# Designing an antibody against a HypC/HybG/HupF chaperone

The target is a HypC/HybG/HupF family hydrogenase formation chaperone from the Parcubacteria group.

Target sequence: MCLTLPKKVIEIKENSVIVENHDGARQELKTIVDLAIGDFVISQRGIIIEIMDIEQAKEILNILQEQGGTI

Starting antibody Fv, with heavy (HC) and light (LC) chains each numbered sequentially: VH: QVQLLESGAELARPGASVKLSCKASGYEFDIEFFQWVRQRPGQGLEWIGAIIAEIDYTRYSQKFKGKATLTADTSSSTASMQLSSLASEDSAVYYCARFHPKKDYWGQGTSVTVSS VL: DIQMTQSPSSLSASLGGKVTITCKANQDIRNRVAWYQHKPGKGPRLLIYYATRLASGISSRFSGSGSGRDYSFSISNLEPEDAATYYCLQYGIFPSTFGGGTKLEIK

Predicted starting complex, target first:
Amino acid sequence: MCLTLPKKVIEIKENSVIVENHDGARQELKTIVDLAIGDFVISQRGIIIEIMDIEQAKEILNILQEQGGTI
Amino acid sequence: QVQLLESGAELARPGASVKLSCKASGYEFDIEFFQWVRQRPGQGLEWIGAIIAEIDYTRYSQKFKGKATLTADTSSSTASMQLSSLASEDSAVYYCARFHPKKDYWGQGTSVTVSS
Amino acid sequence: DIQMTQSPSSLSASLGGKVTITCKANQDIRNRVAWYQHKPGKGPRLLIYYATRLASGISSRFSGSGSGRDYSFSISNLEPEDAATYYCLQYGIFPSTFGGGTKLEIK
């Protein structure tokens, strides 16, 4: 996998967050960035390292849905 | 009690390299995330870079790419910064910090003096 | 790298008064702003994070506000120990960036 896919924060816990992938799968991640529900993020090895611009994240997700692919 | 202990003052010649260290103690962190900041005499704070030791993640401000190299050792909770090709403008106090999520901790600062 | 423009560069205020310092980012940083106090001979001290939240153990005399690109920091009921230099830091988009600092004198 060569492309970083946006993940959406759907729940904030004391020391972690739950994110939702483009395919609806959920995972729990640690973070070095302060987060709010609805943020799109980039993670590496279970740690959220950056937030994405919301409009860019939505654009990427829309392209993926129209092409019917997962990356 | 959490402490960040930085290595001692450095005196260097132009063109040399120095390696600064920062040891965290007091309790175990979920993520070993260290950042480095400097202050030149009479200047403001400058963010240099950060490292997450567990995943070999580093980021540098553009100004310090090629100048600073960050490493870390999770087994000893120690972060290091090597400064290369030192020039007089690199004379400053250098701080390490452990950041996030609700609190951060800072070392006492390490003075680096570059003189001919 | 994101630019953080901090104003004013210095100011002087009376005991018991209130001051306000501002930072403007050159792009939206979505409240990922921290405010630090820095005194000579000591490391910086975190006061406010996520634009509005008090750091652990910090007096409610310190406060933060703002959104988007425009952020403010205030100290109320000024005390002698508030004399220091204050910095904003954006930490939402690495590399992080400090503002230029505001030197506060208590007269």

All structures and outcomes here are computational predictions about the binding interface, not measurements.

## The surface around target D34

Q: What happens with HC H100->Y / LC Y91->T?

A: Predicted binding is improved, and this candidate becomes the current lead. HC Y100 only grazes target N15, where histidine had no lasting contact. LC T91 gives up tyrosine's hydrogen bond and packing with target D34 and just brushes V33. These contacts hardly explain the gain, though elsewhere HC D56 forms a salt bridge with target R45 and HC Y57 reaches target I32.

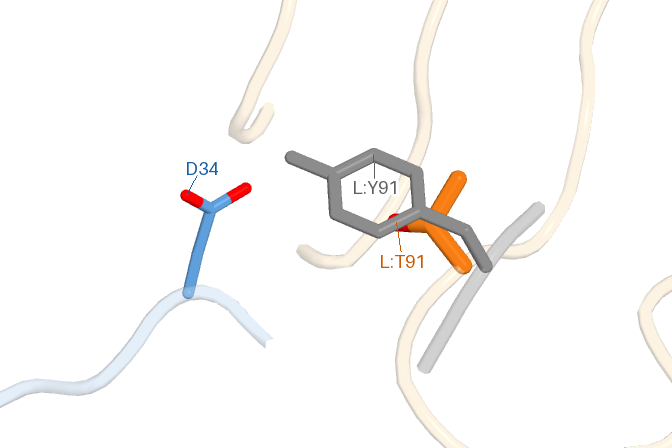
LC Y91->T beside target D34, with the old side chain gray, the new one orange and target residues blue. Only one of the repeated predictions is pictured each time, with dashes for its possible hydrogen bonds; some don't hold up in repeat predictions, and the text doesn't count them.

Q: How does LC R32->K / LC Y49->L fare?

A: It is predicted to bind more weakly. LC K32 keeps arginine's salt bridge to target D39 and hydrogen bond to the D34 backbone, while LC framework position 49 stays peripheral. Nearby, however, LC R30 loses target M52 and I54. Lysine may preserve the charge without the geometry of arginine's broad, flat tip.

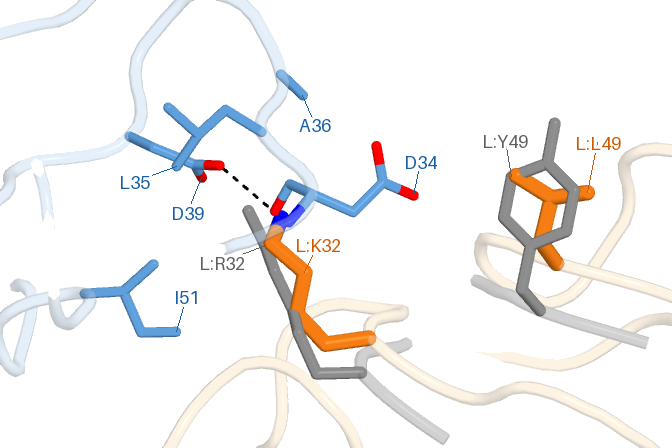
LC R32->K / LC Y49->L with target D34, L35, A36, D39 and I51.

Q: What about LC Y49->M / LC G92->S?

A: Predicted binding is unchanged, so the current lead stays. LC M49 loses a faint contact with target D34, and LC S92 skims target V33, much as glycine did. LC R53 gains a salt bridge to target D34, perhaps offsetting LC R30's loss of target I54.

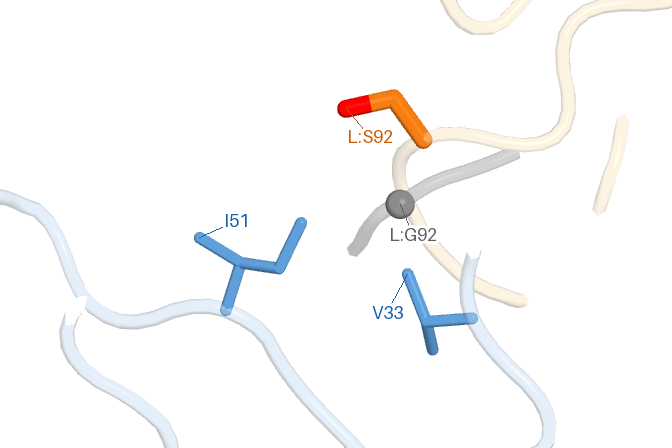
LC G92->S near target V33 and I51.

## CDR-H2, CDR-L1 and their neighbors

Q: What does HC I52->L / HC E54->R do?

A: This candidate is far less likely to bind, by the model, which cannot place it reliably on the target. In the current lead, HC I52 rests against target I32 and I47, and HC E54 lies near target R45. Charge repulsion or leucine's different branching could be responsible, but there are no dependable new contacts to check.

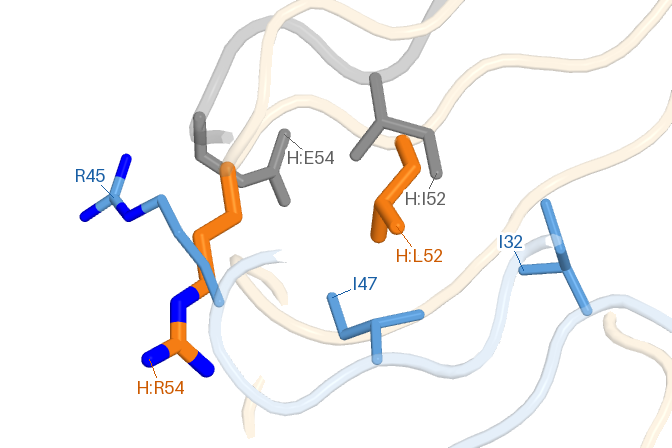
HC I52->L / HC E54->R with target I32, R45 and I47.

Q: How do two lysines fare, in HC Y57->K / LC R30->K?

A: They are predicted to be harmful. HC Y57 covered target I32 and I49, a hydrophobic patch poorly suited to a charge, and lysine only skirts I49 and Q44. LC K30 loses arginine's salt bridge to target D39 and hydrogen bond to the M52 backbone. HC I55 and HC D56 also lose their bonds to target Q44 and R45.

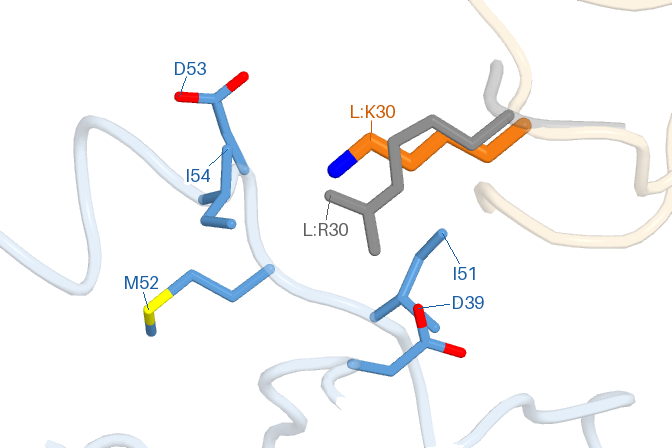
LC R30->K with target D39, I51, M52, D53 and I54.

Q: And HC P101->T / LC R30->I?

A: The pair is predicted to be harmless, and the current lead stands. LC I30 trades arginine's polar bonds for hydrophobic contact with target I51. HC T101 meets target D34, which proline did not. Either LC R30's bonds are dispensable or the new packing compensates.

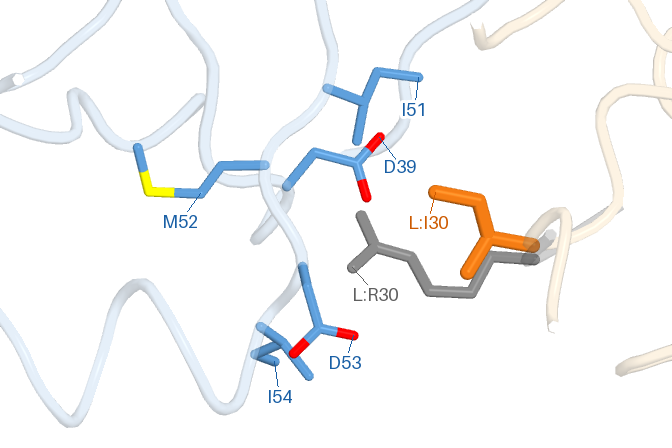
LC R30->I with target D39, I51, M52, D53 and I54.

Q: What comes of HC I31->L / HC D56->E / LC R30->K / LC F94->N?

A: Predicted binding is reduced. HC L31 keeps target K30 and I47 but loses I32. LC N94 also leaves target I32, hydrogen bonding to E50 instead. HC E56 drops the salt bridge with target R45, and LC K30 has no lasting partner. Uncovering the hydrophobic target I32 is one plausible cost among several.

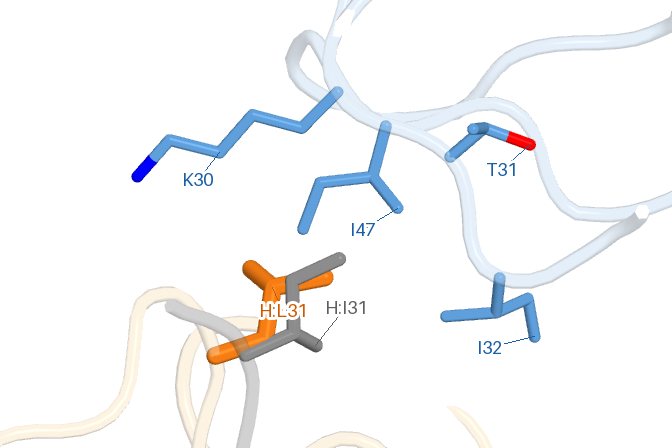
HC I31->L with target K30, T31, I32 and I47.

Q: How does LC R32->I / LC G92->M turn out?

A: It is predicted to bind much worse. LC I32 still touches target I51, but a hydrocarbon side chain cannot replace arginine's bonds to target D39 and the D34 backbone. LC M92 adds no firm contact, and CDR-H2 loses its bonds to target Q44 and R45. Leaving an acidic patch without its partner is a likely cause.

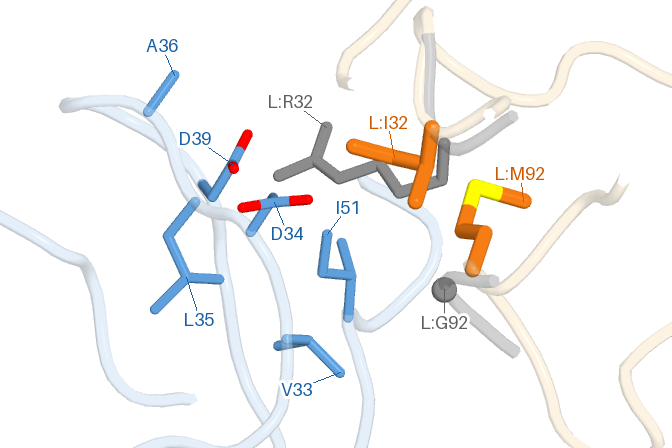
LC R32->I / LC G92->M with target V33, D34, L35, A36, D39 and I51.

Q: What is the effect of HC I55->Y / LC G92->S?

A: The candidate is predicted to bind more weakly. HC Y55 still lies against target Q44 and R45, but loses I47 and the backbone hydrogen bond to Q44. LC S92 makes no lasting contact. Since that serine was tolerated earlier, the bulky tyrosine is the likelier culprit.

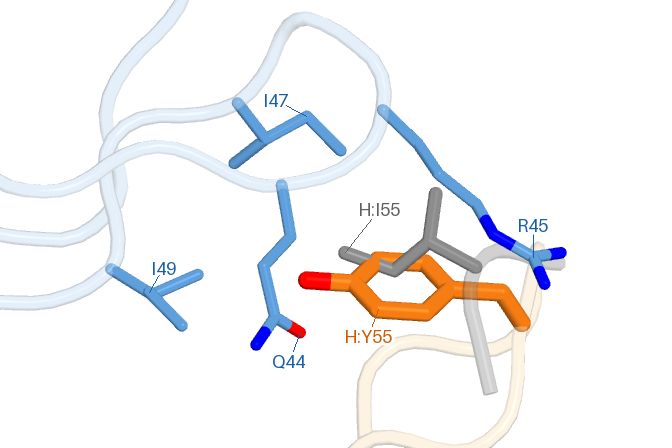
HC I55->Y with target Q44, R45, I47 and I49.

## The CDR3 loops

Q: What happens with HC P101->G / LC I93->R?

A: This candidate is predicted to bind more tightly and becomes the current lead. The new residues make only slight contact: HC G101 with target D34, and LC R93 with target E50 as well as the I51 that isoleucine brushed. HC Y100, however, now settles onto target T31 and I32. Glycine's flexibility may let CDR-H3 move closer, although CDR-H2 loses its bonds to target Q44 and R45.

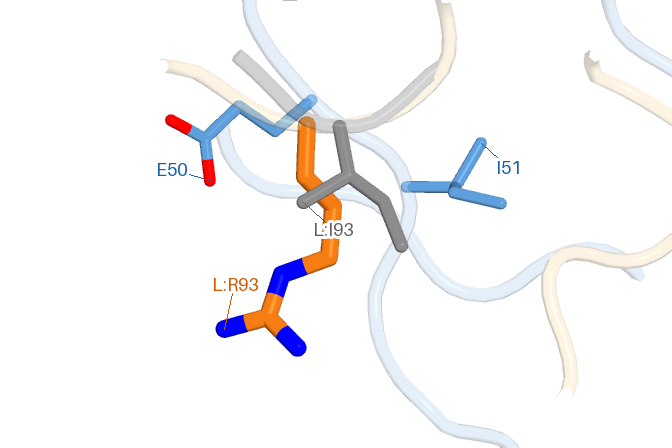
LC I93->R near target E50 and I51.

Q: What if two starting residues return, with HC Y100->H / LC R93->I?

A: Predicted binding is about the same, so neither is carried forward. HC H100 covers less than tyrosine's stretch from target T31 to D34, but hydrogen bonds to the T31 backbone. LC I93 leans on target I51, and CDR-H2 regains its bonds. This suggests that HC G101, rather than LC R93, mattered most in the previous gain.

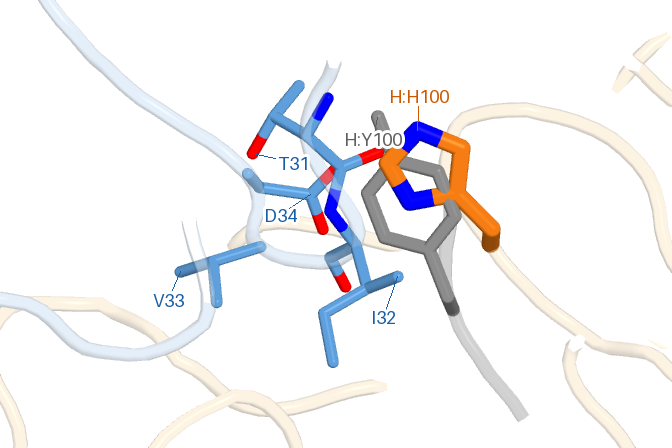
HC Y100->H with target T31, I32, V33 and D34.

Q: How does HC Y57->F / HC Y100->L / LC F94->W / LC S96->Y do?

A: It is predicted to bind better and takes over as the current lead. HC F57 keeps target I49 and swaps Q44 for I32. LC W94 retains packing with target I32 and E50 and hydrogen bonds to the I49 backbone, a job suited to tryptophan's ring NH. LC Y96 edges toward target I32 and V33, while HC L100 recedes to a light touch on target T31. Aromatic cover of target I32 may help, but no mutation can be credited alone.

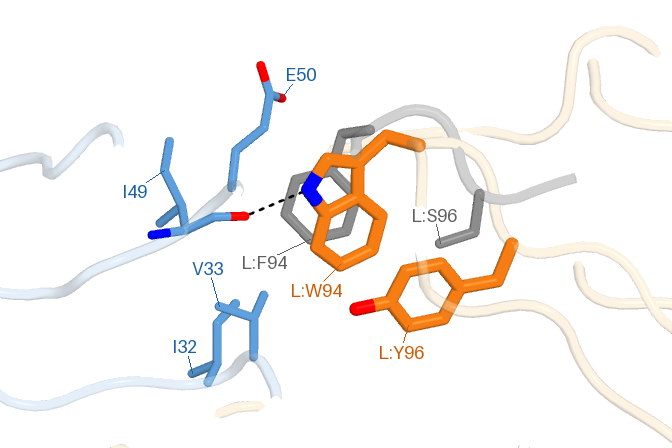
LC F94->W / LC S96->Y with target I32, V33, I49 and E50.

## CDR-H1, CDR-H2 and CDR-L1

Q: What does HC I55->D / HC F57->W do?

A: It is predicted to be harmful. HC W57 touches target I32 and I49 just as phenylalanine did. HC D55 hydrogen bonds to target Q44 but abandons isoleucine's packing against Q44, R45 and I47. Despite the nearby positive charge, this spot seems to prefer a compact hydrophobic residue.

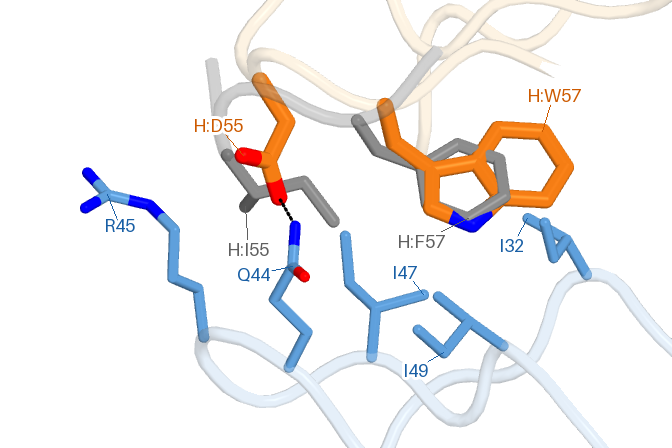
HC I55->D / HC F57->W with target I32, Q44, R45, I47 and I49.

Q: What about HC D56->G / HC G101->P / LC R32->Y / LC Y96->F?

A: Predicted binding is sharply reduced. LC Y32 hydrogen bonds to target D39 and the A36 backbone, but a neutral ring cannot form arginine's salt bridge. HC G56 and LC F96 shed only faint contacts, and HC P101 merely skims the target around D34. Both the lost charge and a stiffer CDR-H3 could contribute.

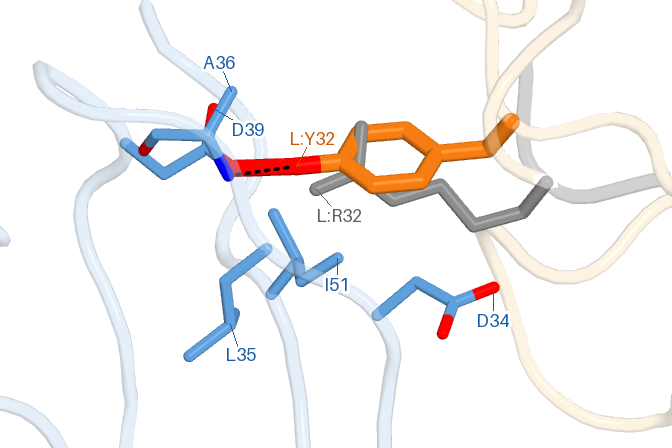
LC R32->Y with target D34, L35, A36, D39 and I51.

Q: How does LC R30->Q / LC R53->L fare?

A: It is predicted to be harmless, leaving the current lead in place. LC Q30 keeps target I51 but loses D39, M52 and I54. LC L53 gives up a marginal contact with target L35. Again LC R30 looks replaceable, perhaps because LC R32 also pairs with target D39.

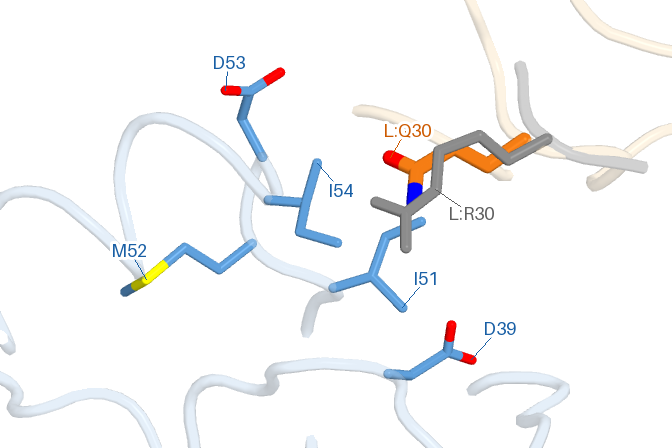
LC R30->Q with target D39, I51, M52, D53 and I54.

Q: And HC I31->E / HC F33->Y?

A: The candidate is less likely to bind, by the model. HC E31 gains a salt bridge to target K30 and keeps I47, but loses I32. HC Y33 meets target I32 as phenylalanine did. An exposed salt bridge probably does not repay the lost hydrophobic contact.

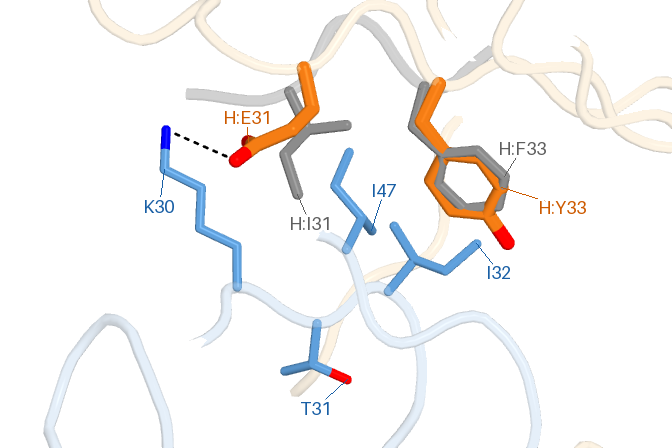
HC I31->E / HC F33->Y with target K30, T31, I32 and I47.

## The light chain along target D34 and I51

Q: What is the effect of LC Y50->K / LC G92->L?

A: The pair is predicted to be helpful, and this candidate becomes the current lead. LC K50 stays against the acidic target D34, as tyrosine did, and adds a hydrogen bond to the L35 backbone. LC L92 presses on target I51, which glycine only grazed. LC R93 also bonds to the target I51 backbone, while HC L100 and LC W94 reach target V33. Either mutation could drive the gain.

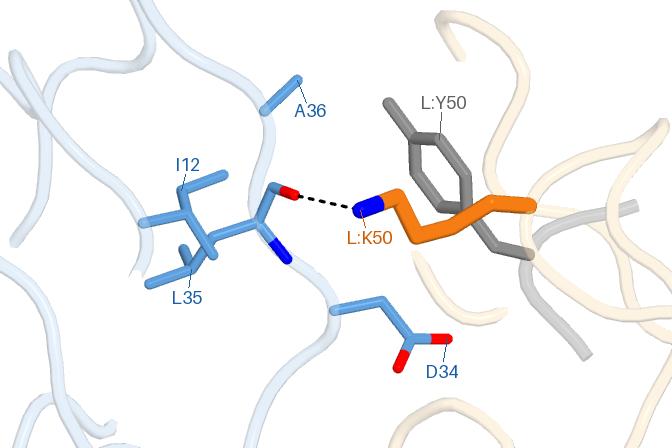
LC Y50->K with target I12, D34, L35 and A36.

Q: What happens with HC R59->H / LC R32->L / LC L92->V / LC R93->A?

A: It is predicted to bind far more weakly. Removing the arginines breaks the salt bridges from HC R59 to target E50, LC R32 to target D39, and LC R93 to target D53. The shorter LC V92 also retreats from target I51. Stripping positive charge from this acidic surface is the likely cause, though the blame cannot be divided.

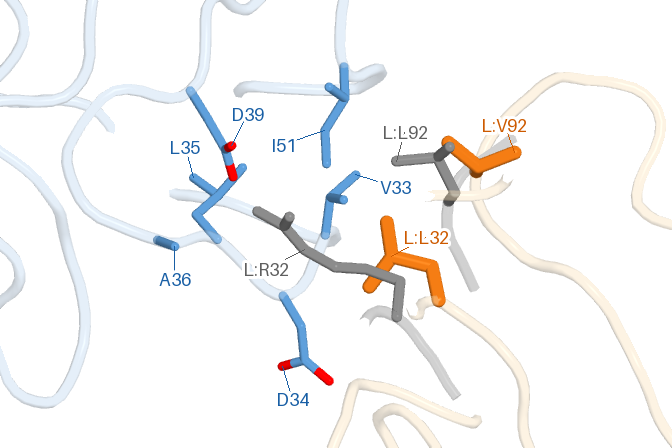
LC R32->L / LC L92->V with target V33, D34, L35, A36, D39 and I51.

## The whole interface

The best design carries HC Y57->F / HC H100->L / HC P101->G / LC Y50->K / LC Y91->T / LC G92->L / LC I93->R / LC F94->W / LC S96->Y. It is predicted to bind far better than the start, with a confidently modelled interface.

Final sequence: VH: QVQLLESGAELARPGASVKLSCKASGYEFDIEFFQWVRQRPGQGLEWIGAIIAEIDFTRYSQKFKGKATLTADTSSSTASMQLSSLASEDSAVYYCARFLGKKDYWGQGTSVTVSS VL: DIQMTQSPSSLSASLGGKVTITCKANQDIRNRVAWYQHKPGKGPRLLIYKATRLASGISSRFSGSGSGRDYSFSISNLEPEDAATYYCLQTLRWPYTFGGGTKLEIK

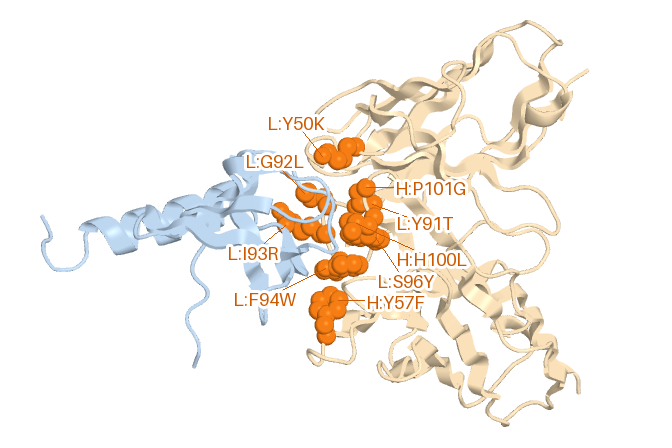
The final complex, with the target pale blue, the binder pale orange and side chains that differ from the start as orange spheres.

The predictions favor hydrophobic cover for target I32, V33, I47 and I49. That means compact aliphatic residues at HC I31, HC I52 and HC I55, and aromatic rings at HC F33, HC F57 and LC W94. HC L100 joins this patch beside a flexible HC G101, and LC L92 covers target I51.

Around the patch, they favor positive side chains facing the target's acids: LC R32 at D39, HC R59 at E50, LC R93 at D53 and LC K50 beside D34. LC R32 has the strongest case, since every candidate replacing it is predicted to bind worse, although each also carries other mutations. LC R30 is more forgiving, tolerating isoleucine or glutamine, but both candidates with lysine there lose ground.

The predictions argue against replacing LC R32, putting charges at HC 31, 55 or 57, placing a bulky ring at HC 55, and pairing leucine at HC 52 with arginine at HC 54. Above all, they discourage trading hydrophobic cover of target I32 or I47 for a polar bond at the rim.